The target is thymidylate kinase from Hyphomicrobiales.

Target sequence: MTDRVIALDGHDGAGKTTLARLLADSVGAQYLRPFGNSHGAALMLAYNSGDSEGVLNAGLRGIAEALDRAAGRPVVLDRGWLTIATLVPADFFRARWRLWTPTALLWCDLPTTLQRLAQRKDEKPEATAWHEDFLVRYKDRRLLCEGPTIRTDMNDLNHCLDKLRSYFGEIGRGS

Starting minibinder sequence: GPLGYSYLINKSDESPEELAAIEAILAYFDAFMALKPSKEESKELSKKVAGAKTLPEAAKVVKEALEEARRERGL

This is the structural model for those sequences.
């Protein structure tokens, strides 16, 4: 199950979906979104209700179902456990979370985040402070992550993809 | 700020039926929260939504929870 799994995680605007689809195509893996379903709805409702246990439960079910659907085939997840880690207090997550996947953090700074998100149509804008808060959360939570941080604000698409392919190869050799 | 679906779900990838379900969930949830539910009521709703197999089913679950909460309050 875990042999050929990588999650690409990070805040909105970091390039997760673009790079996850490109990586999956490049290495012949599936592209799956653990939270693009009712588990994502449950996750949102739990977070917005202040229900940290509900967040962990929805997160676990979403990731476990995605891994089950992959059926041992190579898979690139668009978001994973690092997303869940940002939605609850760090100590709460660390004490309770048990389903890990190899994970790369896609990162860009606040000005780049705001610039990229300003180009999106049909989305309700969030306050700058909201984006800044989540960037701070990811910066803190990446300390739990053994995988690389990929600076999408400092490197072009092909360079980021090359780094991700290299990391995916490392995961494959270690299995 | 509250976590929106666009943060977790990329709307450009969803079918029209799924997008309609997402918008319904948000509207029903907003109405539910306006009733000032207890923490237990909110946890129960999140658990029921997690059990739904599709986004349209999740929307129905939230709608039913809203209707039940209104009945319990005499509304």
């Amino acid at each position: 199950m875990t042999d050929r799994v990588i999650a690409l995680d990070g805040h909105d605007g970091a390039g997760k979906t673009t790079l996850a689809r490109l990586l999956a195509d490049s290495v012949g893996a599936q592209y799956l979104r653990p939270f693009g379903n009712s588990h994502g709805a449950a996750l949102m409702l739990a977070y917005n209700s202040g229900d940290s246990e509900g967040v962990l439960n929805a997160g676990l079910r979403g990731i476990a179902e995605a891994l089950d659907r992959a059926a041992g085939r190579p898979v690139v997840l668009d978001r994973g456990w690092l997303t869940i880690a940002t939605l609850v207090p760090a100590d709460f997550f660390r004490a309770r979370w048990r389903l890990w996947t190899p994970t790369a953090l896609l990162w860009c700074d606040l000005p780049t985040t705001l610039q990229r998100l300003a180009q999106r149509k049909d989305e309700k804008p969030e306050a700058t402070a909201w984006h800044e808060d989540f960037l701070v959360r990811y910066k803190d939570r990446r300390l739990l992550c053994e995988g690389p941080t990929i600076r999408t604000d400092m490197n072009d698409l092909n360079h980021c993809l090359d780094k991700l392919r290299s990391y995916f190869g490392e995961i494959g050799r270690g299995s | 700020g509250p976590l929106g679906y666009s943060y977790l779900i990329n709307k450009s990838d969803e079918s029209p039926e799924e997008l309609a379900a997402i918008e319904a969930i948000l509207a029903y949830f907003d109405a539910f929260m306006a009733l000032k539910p207890s923490k237990e009521e909110s946890k129960e709703l999140s658990k029921k939504v997690a059990g739904a197999k599709t986004l349209p089913e999740a929307a129905k679950v939230v709608k039913e929870a809203l209707e039940e909460a209104r009945r319990e309050r005499g509304l």

Every structure and every effect on binding described here is a computer prediction, not a measurement.

The first variant makes the edit Ser46→Val in helix 2 of the binder, where serine hydrogen-bonds to the backbone of target Ala42. It is predicted to be strongly beneficial. Valine packs against target Ala42, Leu45 and Ala46, a nonpolar patch that probably suits it better than a hydroxyl. This variant becomes the template, the best design so far, on which further edits are made.

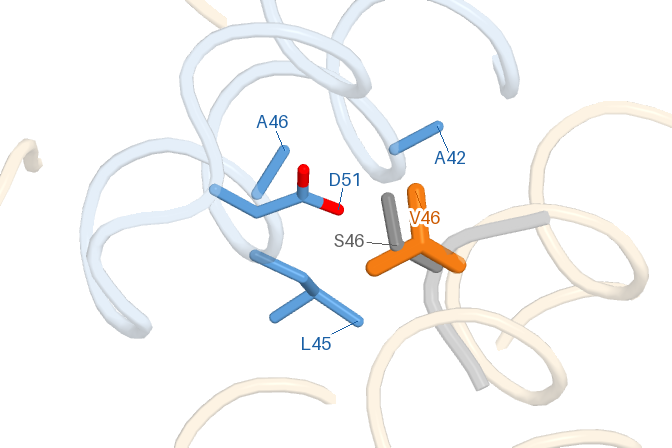
Ser46→Val beside target Ala42, Leu45, Ala46 and Asp51, with the old side chain gray, the new one orange and target residues blue. Only one of the repeated predictions is pictured each time, with dashes for its possible hydrogen bonds; a bond that most other predictions lack is treated as absent in the text.

Ala58→Gln changes a helix 3 residue that only grazes target Ser38. The edit is predicted to be beneficial and joins the template. Glutamine packs against Ser38 and hydrogen-bonds to its backbone, apparently spanning a gap that alanine cannot.

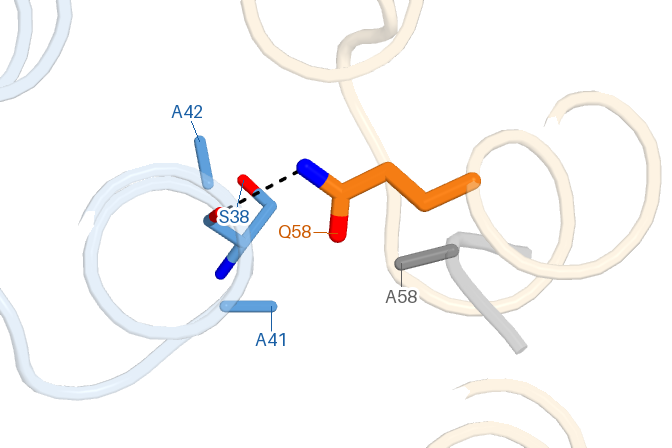
Ala58→Gln with target Ser38, Ala41 and Ala42.

Next comes Tyr7→Ser + Phe29→Glu. Tyr7, in the binder's N-terminal loop, hydrogen-bonds to target His11 and also contacts Asp12, Arg79 and Trp130; Phe29, in helix 1, rests on target Leu45 and Asn48. The pair is predicted to be strongly deleterious. The binder shifts, with Ser7 hydrogen-bonding to target Arg33, Gly36 and Arg79, and Glu29 lying against target Ala41 and Leu45. Lost tyrosine packing and a charge on a nonpolar surface could each contribute.

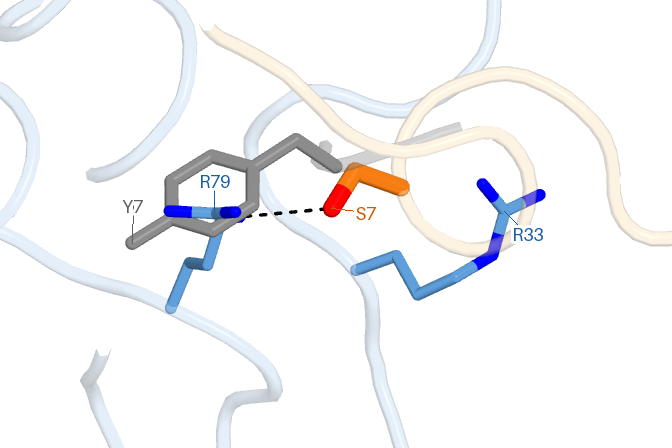
Tyr7→Ser near target Arg33 and Arg79, with the old binder overlaid on the new pose.

In Leu3→Glu + Leu26→Val, the loop leucine starts against target Tyr47 and Leu87, its backbone bonded to Asn48, while the helix 1 leucine touches target Met44. The predicted effect is strongly deleterious. No reliable binding pose emerges, so new contacts cannot be read, though weakening two hydrophobic contacts is a plausible cause.

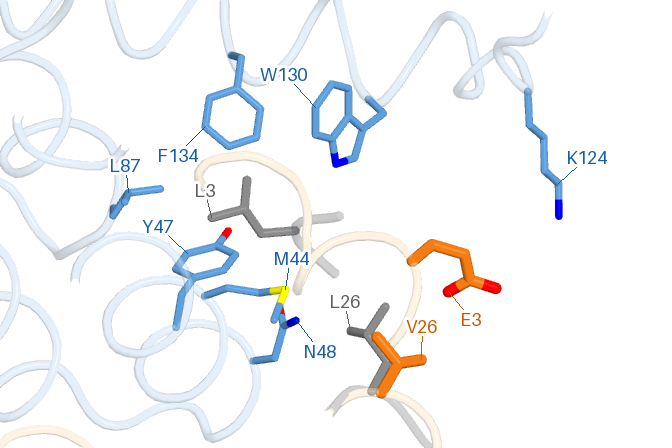
Leu3→Glu + Leu26→Val placed on the template's pose, near target Met44, Tyr47, Asn48 and Leu87.

Leu55→Ser replaces a helix 3 side chain that leans on target Ser38. This is predicted to be deleterious. Serine scarcely reaches target Asn37 and Ser38, and binder Ile9 loses contact with target Gly40 and Ala41. Bulk at position 55 may help seat the binder.

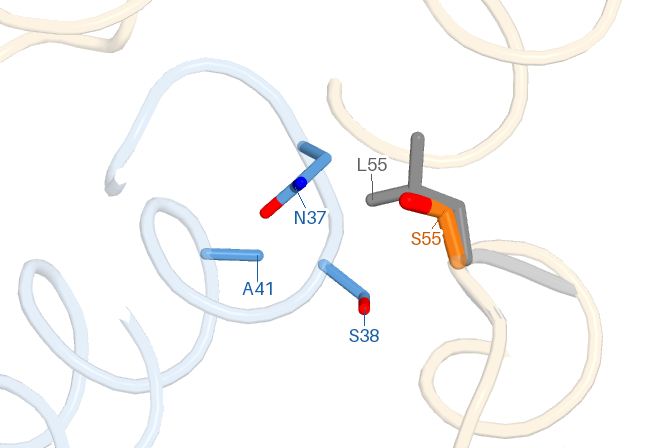
Leu55→Ser with target Asn37, Ser38 and Ala41.

Asp13→Ala alters a loop residue in marginal contact with target Arg33. It is predicted to be strongly deleterious, leaving no dependable pose. The template's contacts do not explain this. Aspartate may shape the loop or complement nearby positive charge, since it pairs with target Arg21 in the starting design.

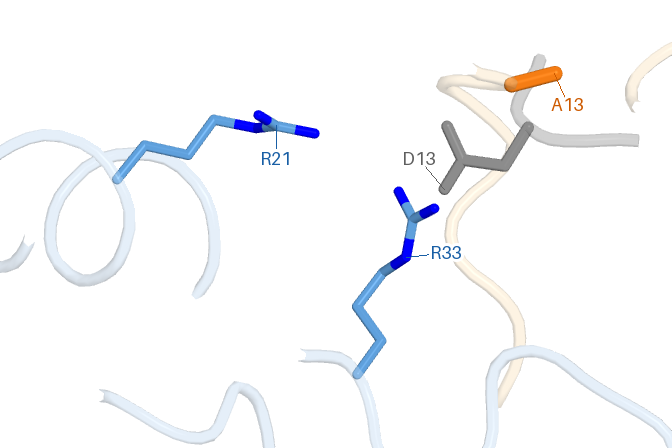
Asp13→Ala with target Arg21 and Arg33.

Glu14→Asp + Leu55→Tyr edits a loop residue that brushes target Gly36, along with the leucine on target Ser38. Together they are predicted to be neutral, and the template stays. Asp14 has no stable contact, while Tyr55 covers target Asn37, Ser38 and Ala41 and hydrogen-bonds to the Asn37 backbone. Position 55 seems to accept another large, uncharged side chain.

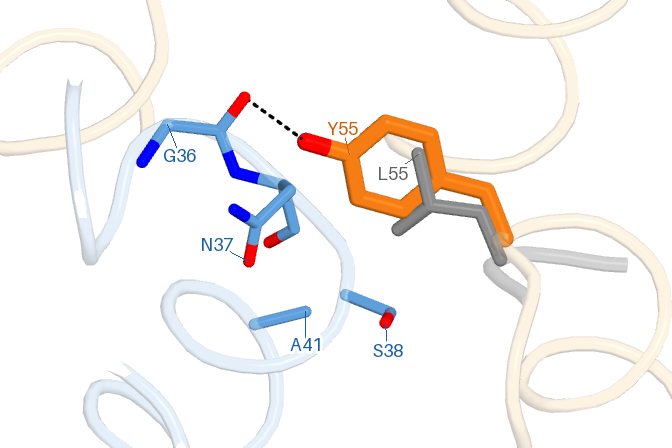
Leu55→Tyr with target Gly36, Asn37, Ser38 and Ala41.

Phe29→Tyr + Leu55→Gly revisits the ring on target Leu45 and Asn48 and the leucine on target Ser38. The combination is predicted to be strongly deleterious. Tyr29 gains hydrogen bonds to target Ser49, but Gly55 hardly meets Ser38, and binder Lys43 loses its salt bridges to target Asp51 and Glu53. Glycine removes bulk and tends to destabilize helices, though the tyrosine may share responsibility.

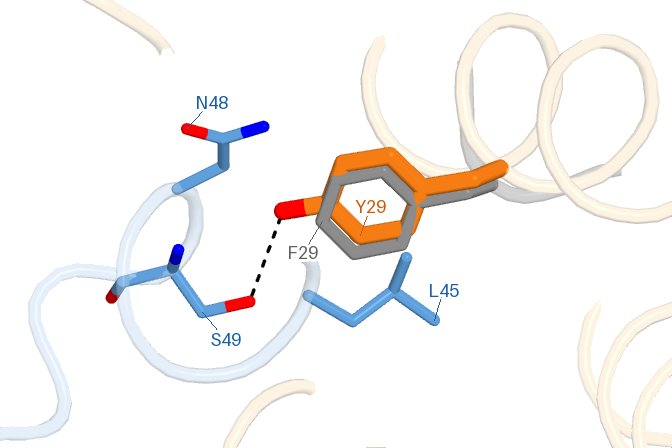
Phe29→Tyr with target Leu45, Asn48 and Ser49.

Leu3→Glu + Gly51→Ser changes the leucine on target Tyr47 and Leu87, plus a helix 2 glycine just within reach of target Arg61. A strongly deleterious effect is predicted. Glu3 lies instead against target Glu126 and Trp130, while Ser51 adds no contact. Both variants carrying Glu3 fare badly, suggesting that position 3 needs a hydrophobic side chain, although neither isolates the edit.

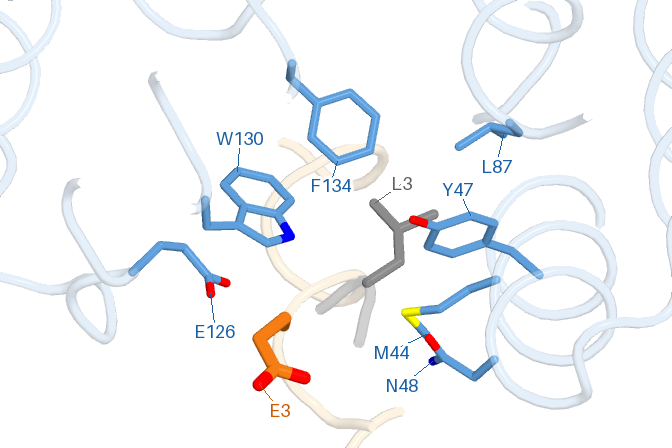
Leu3→Glu with target residues including Tyr47, Leu87, Glu126 and Trp130.

Glu14→Leu + Gly51→Asp replaces two residues that skim target Gly36 and Arg61, respectively. This variant is predicted to be beneficial, and both edits enter the template. Leu14 remains peripheral, whereas binder Asp51 forms a salt bridge with target Arg61. That charge pair is a tempting explanation, but the two edits' contributions cannot be separated.

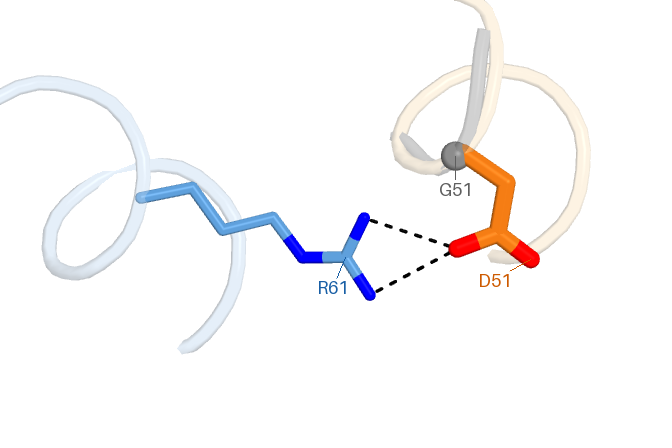
Gly51→Asp with target Arg61.

In Ile9→Phe + Ala50→Leu, the loop isoleucine lies on target Gly36 and Gly40, and the helix 2 alanine makes a backbone hydrogen bond to target Arg61. The outcome is predicted to be neutral, so neither edit is kept. Phe9 additionally reaches target Asn37, Ala41 and Met44, and Leu50 packs against target Ala42, Asn57, Ala58 and Arg61. The cost of accommodating larger side chains may offset the added contact.

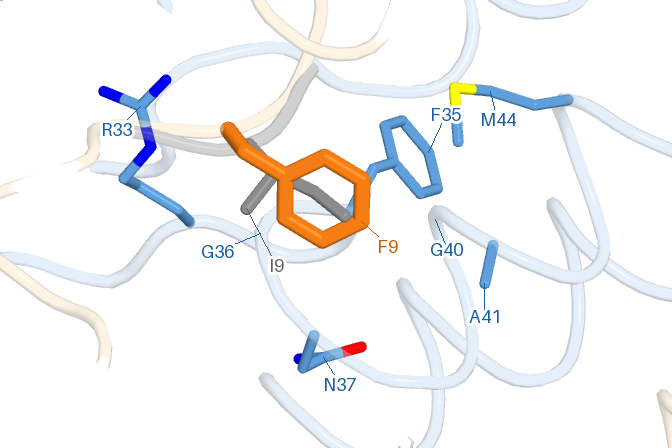
Ile9→Phe with target residues including Gly36, Asn37, Gly40, Ala41 and Met44.

Tyr5→Trp + Asp51→Glu enlarges a loop ring on target Met44 and lengthens the acid paired with target Arg61. The pair is predicted to be neutral and is set aside. Trp5 still sits on Met44, while Glu51 loses the salt bridge. Either that bridge matters less than it appears to, or tryptophan compensates.

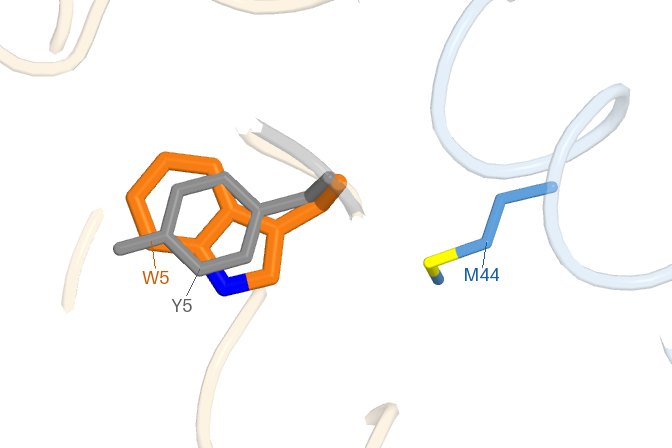
Tyr5→Trp with target Met44.

Asn10→Glu puts a charge on a loop residue that lightly touches target Arg33. Its predicted effect is neutral, leaving the template unchanged. Glutamate makes the same faint contact, a reminder that nearby opposite charges need not form a salt bridge.

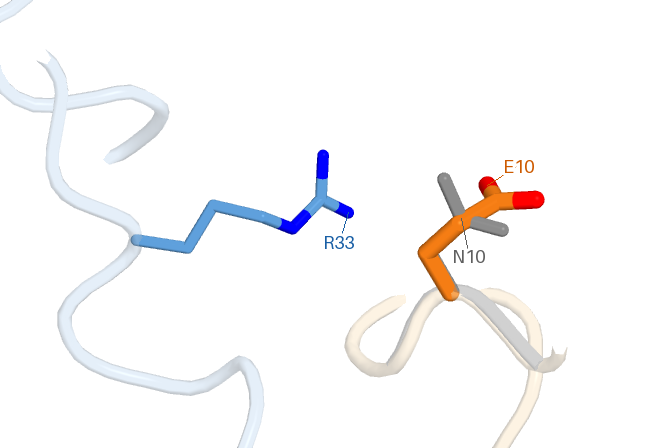
Asn10→Glu with target Arg33.

Ile9→Phe + Asp51→Glu recombines edits to the isoleucine on target Gly36 and Gly40 and the aspartate bridging to target Arg61. This is predicted to be neutral and is not carried forward. Phe9 again spreads toward target Met44, and Glu51 again gives up the bridge. With two different partner edits, then, the bridge appears dispensable.

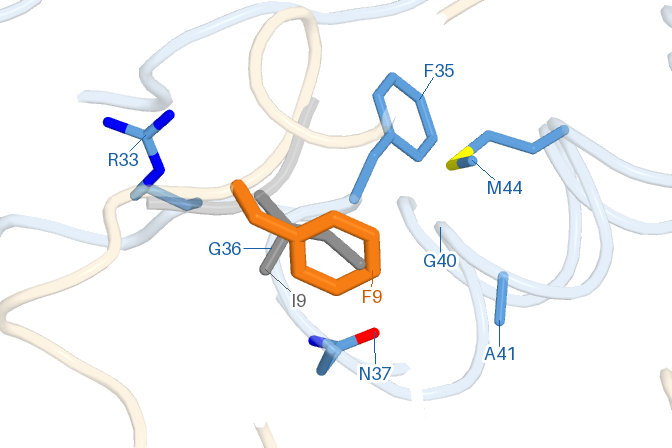
Ile9→Phe among target residues including Phe35, Gly36, Gly40 and Met44.

Tyr5→Trp + Val49→Trp changes the ring on target Met44 and a helix 2 valine nestled against target Ala42 and Leu45. The variant is predicted to be strongly deleterious. Trp49 adds target Ala41, but binder Ile25 leaves target Leu45 and binder Lys43 loses its salt bridges. Since Trp5 keeps its contact and is tolerated in another variant, the likelier cause is Trp49 wedging the helices apart.

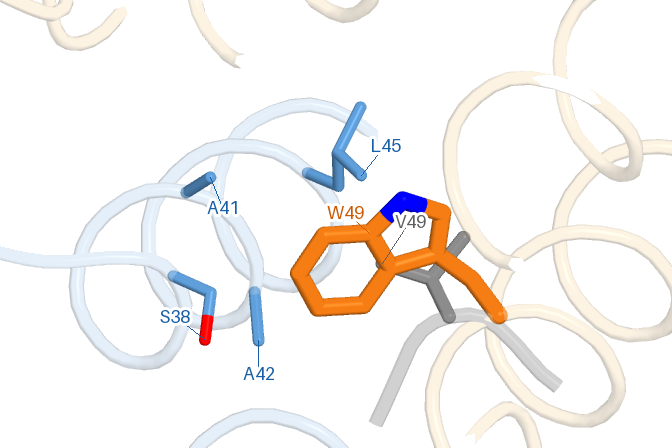
Val49→Trp with target Ser38, Ala41, Ala42 and Leu45.

Lys43→Ala + Leu55→Arg replaces the helix 2 lysine paired with target Asp51 and Glu53, and the leucine on target Ser38. These edits are predicted to be deleterious together. Ala43 cannot form salt bridges, and Arg55 moves to target Asn37 and the Gly36 backbone. Lost charge pairing, altered packing or both could account for the decline.

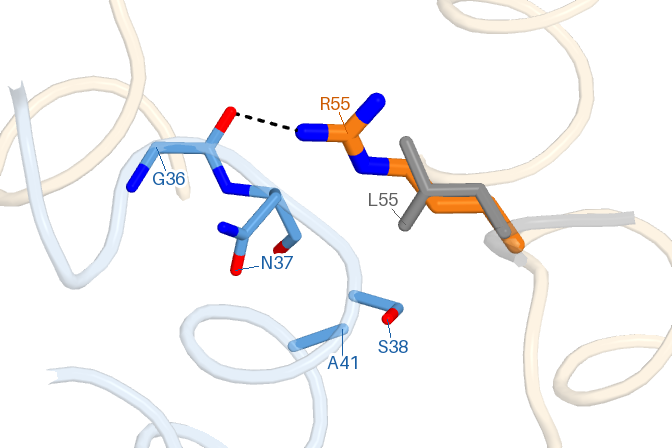
Leu55→Arg with target Gly36, Asn37, Ser38 and Ala41.

Phe29→Val exchanges the ring on target Leu45 and Asn48 for a small branched side chain. It is predicted to be neutral, and the template stands. Valine retains only the Leu45 contact, which suggests that nonpolar character matters more here than an aromatic ring.

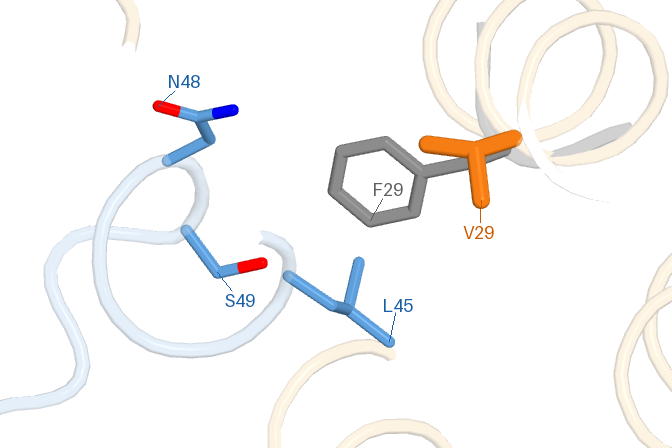
Phe29→Val with target Leu45, Asn48 and Ser49.

The best design overall carries Glu14→Leu + Ser46→Val + Gly51→Asp + Ala58→Gln, a set predicted to be strongly beneficial relative to the start, with a confidently modelled interface.

Final sequence: GPLGYSYLINKSDLSPEELAAIEAILAYFDAFMALKPSKEESKELVKKVADAKTLPEQAKVVKEALEEARRERGL

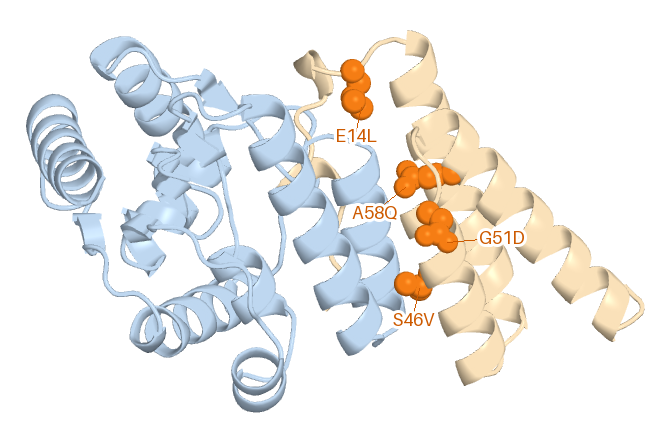
The final complex, with the target pale blue, the binder pale orange and side chains that differ from the start as orange spheres.

Against this target, the predictions favor nonpolar cover for the helix bearing Ala42, Met44, Leu45 and Ala46. The binder supplies compact valines at 46 and 49, supported by Tyr5, Ile25, Leu26 and a hydrophobic residue at 29. In the binder's loop, they favor keeping Leu3 against target Tyr47 and Leu87, Tyr7 among target His11, Arg79 and Trp130, and Asp13 despite its sparse contacts. Near target Ser38, they favor a hydrogen-bonding glutamine at binder position 58 and a large, uncharged residue at 55.

Binder Lys43 and Asp51 complement target charges, although neither is tested alone, and the gain with Asp51 comes together with Leu14. The changes to avoid are shrinking binder residue 55 and removing Asp13 and, on the weaker evidence of paired edits, placing acids at 3 or 29, a small residue at 7 or a bulky one at 49. Extra contact alone does not ensure better predicted binding.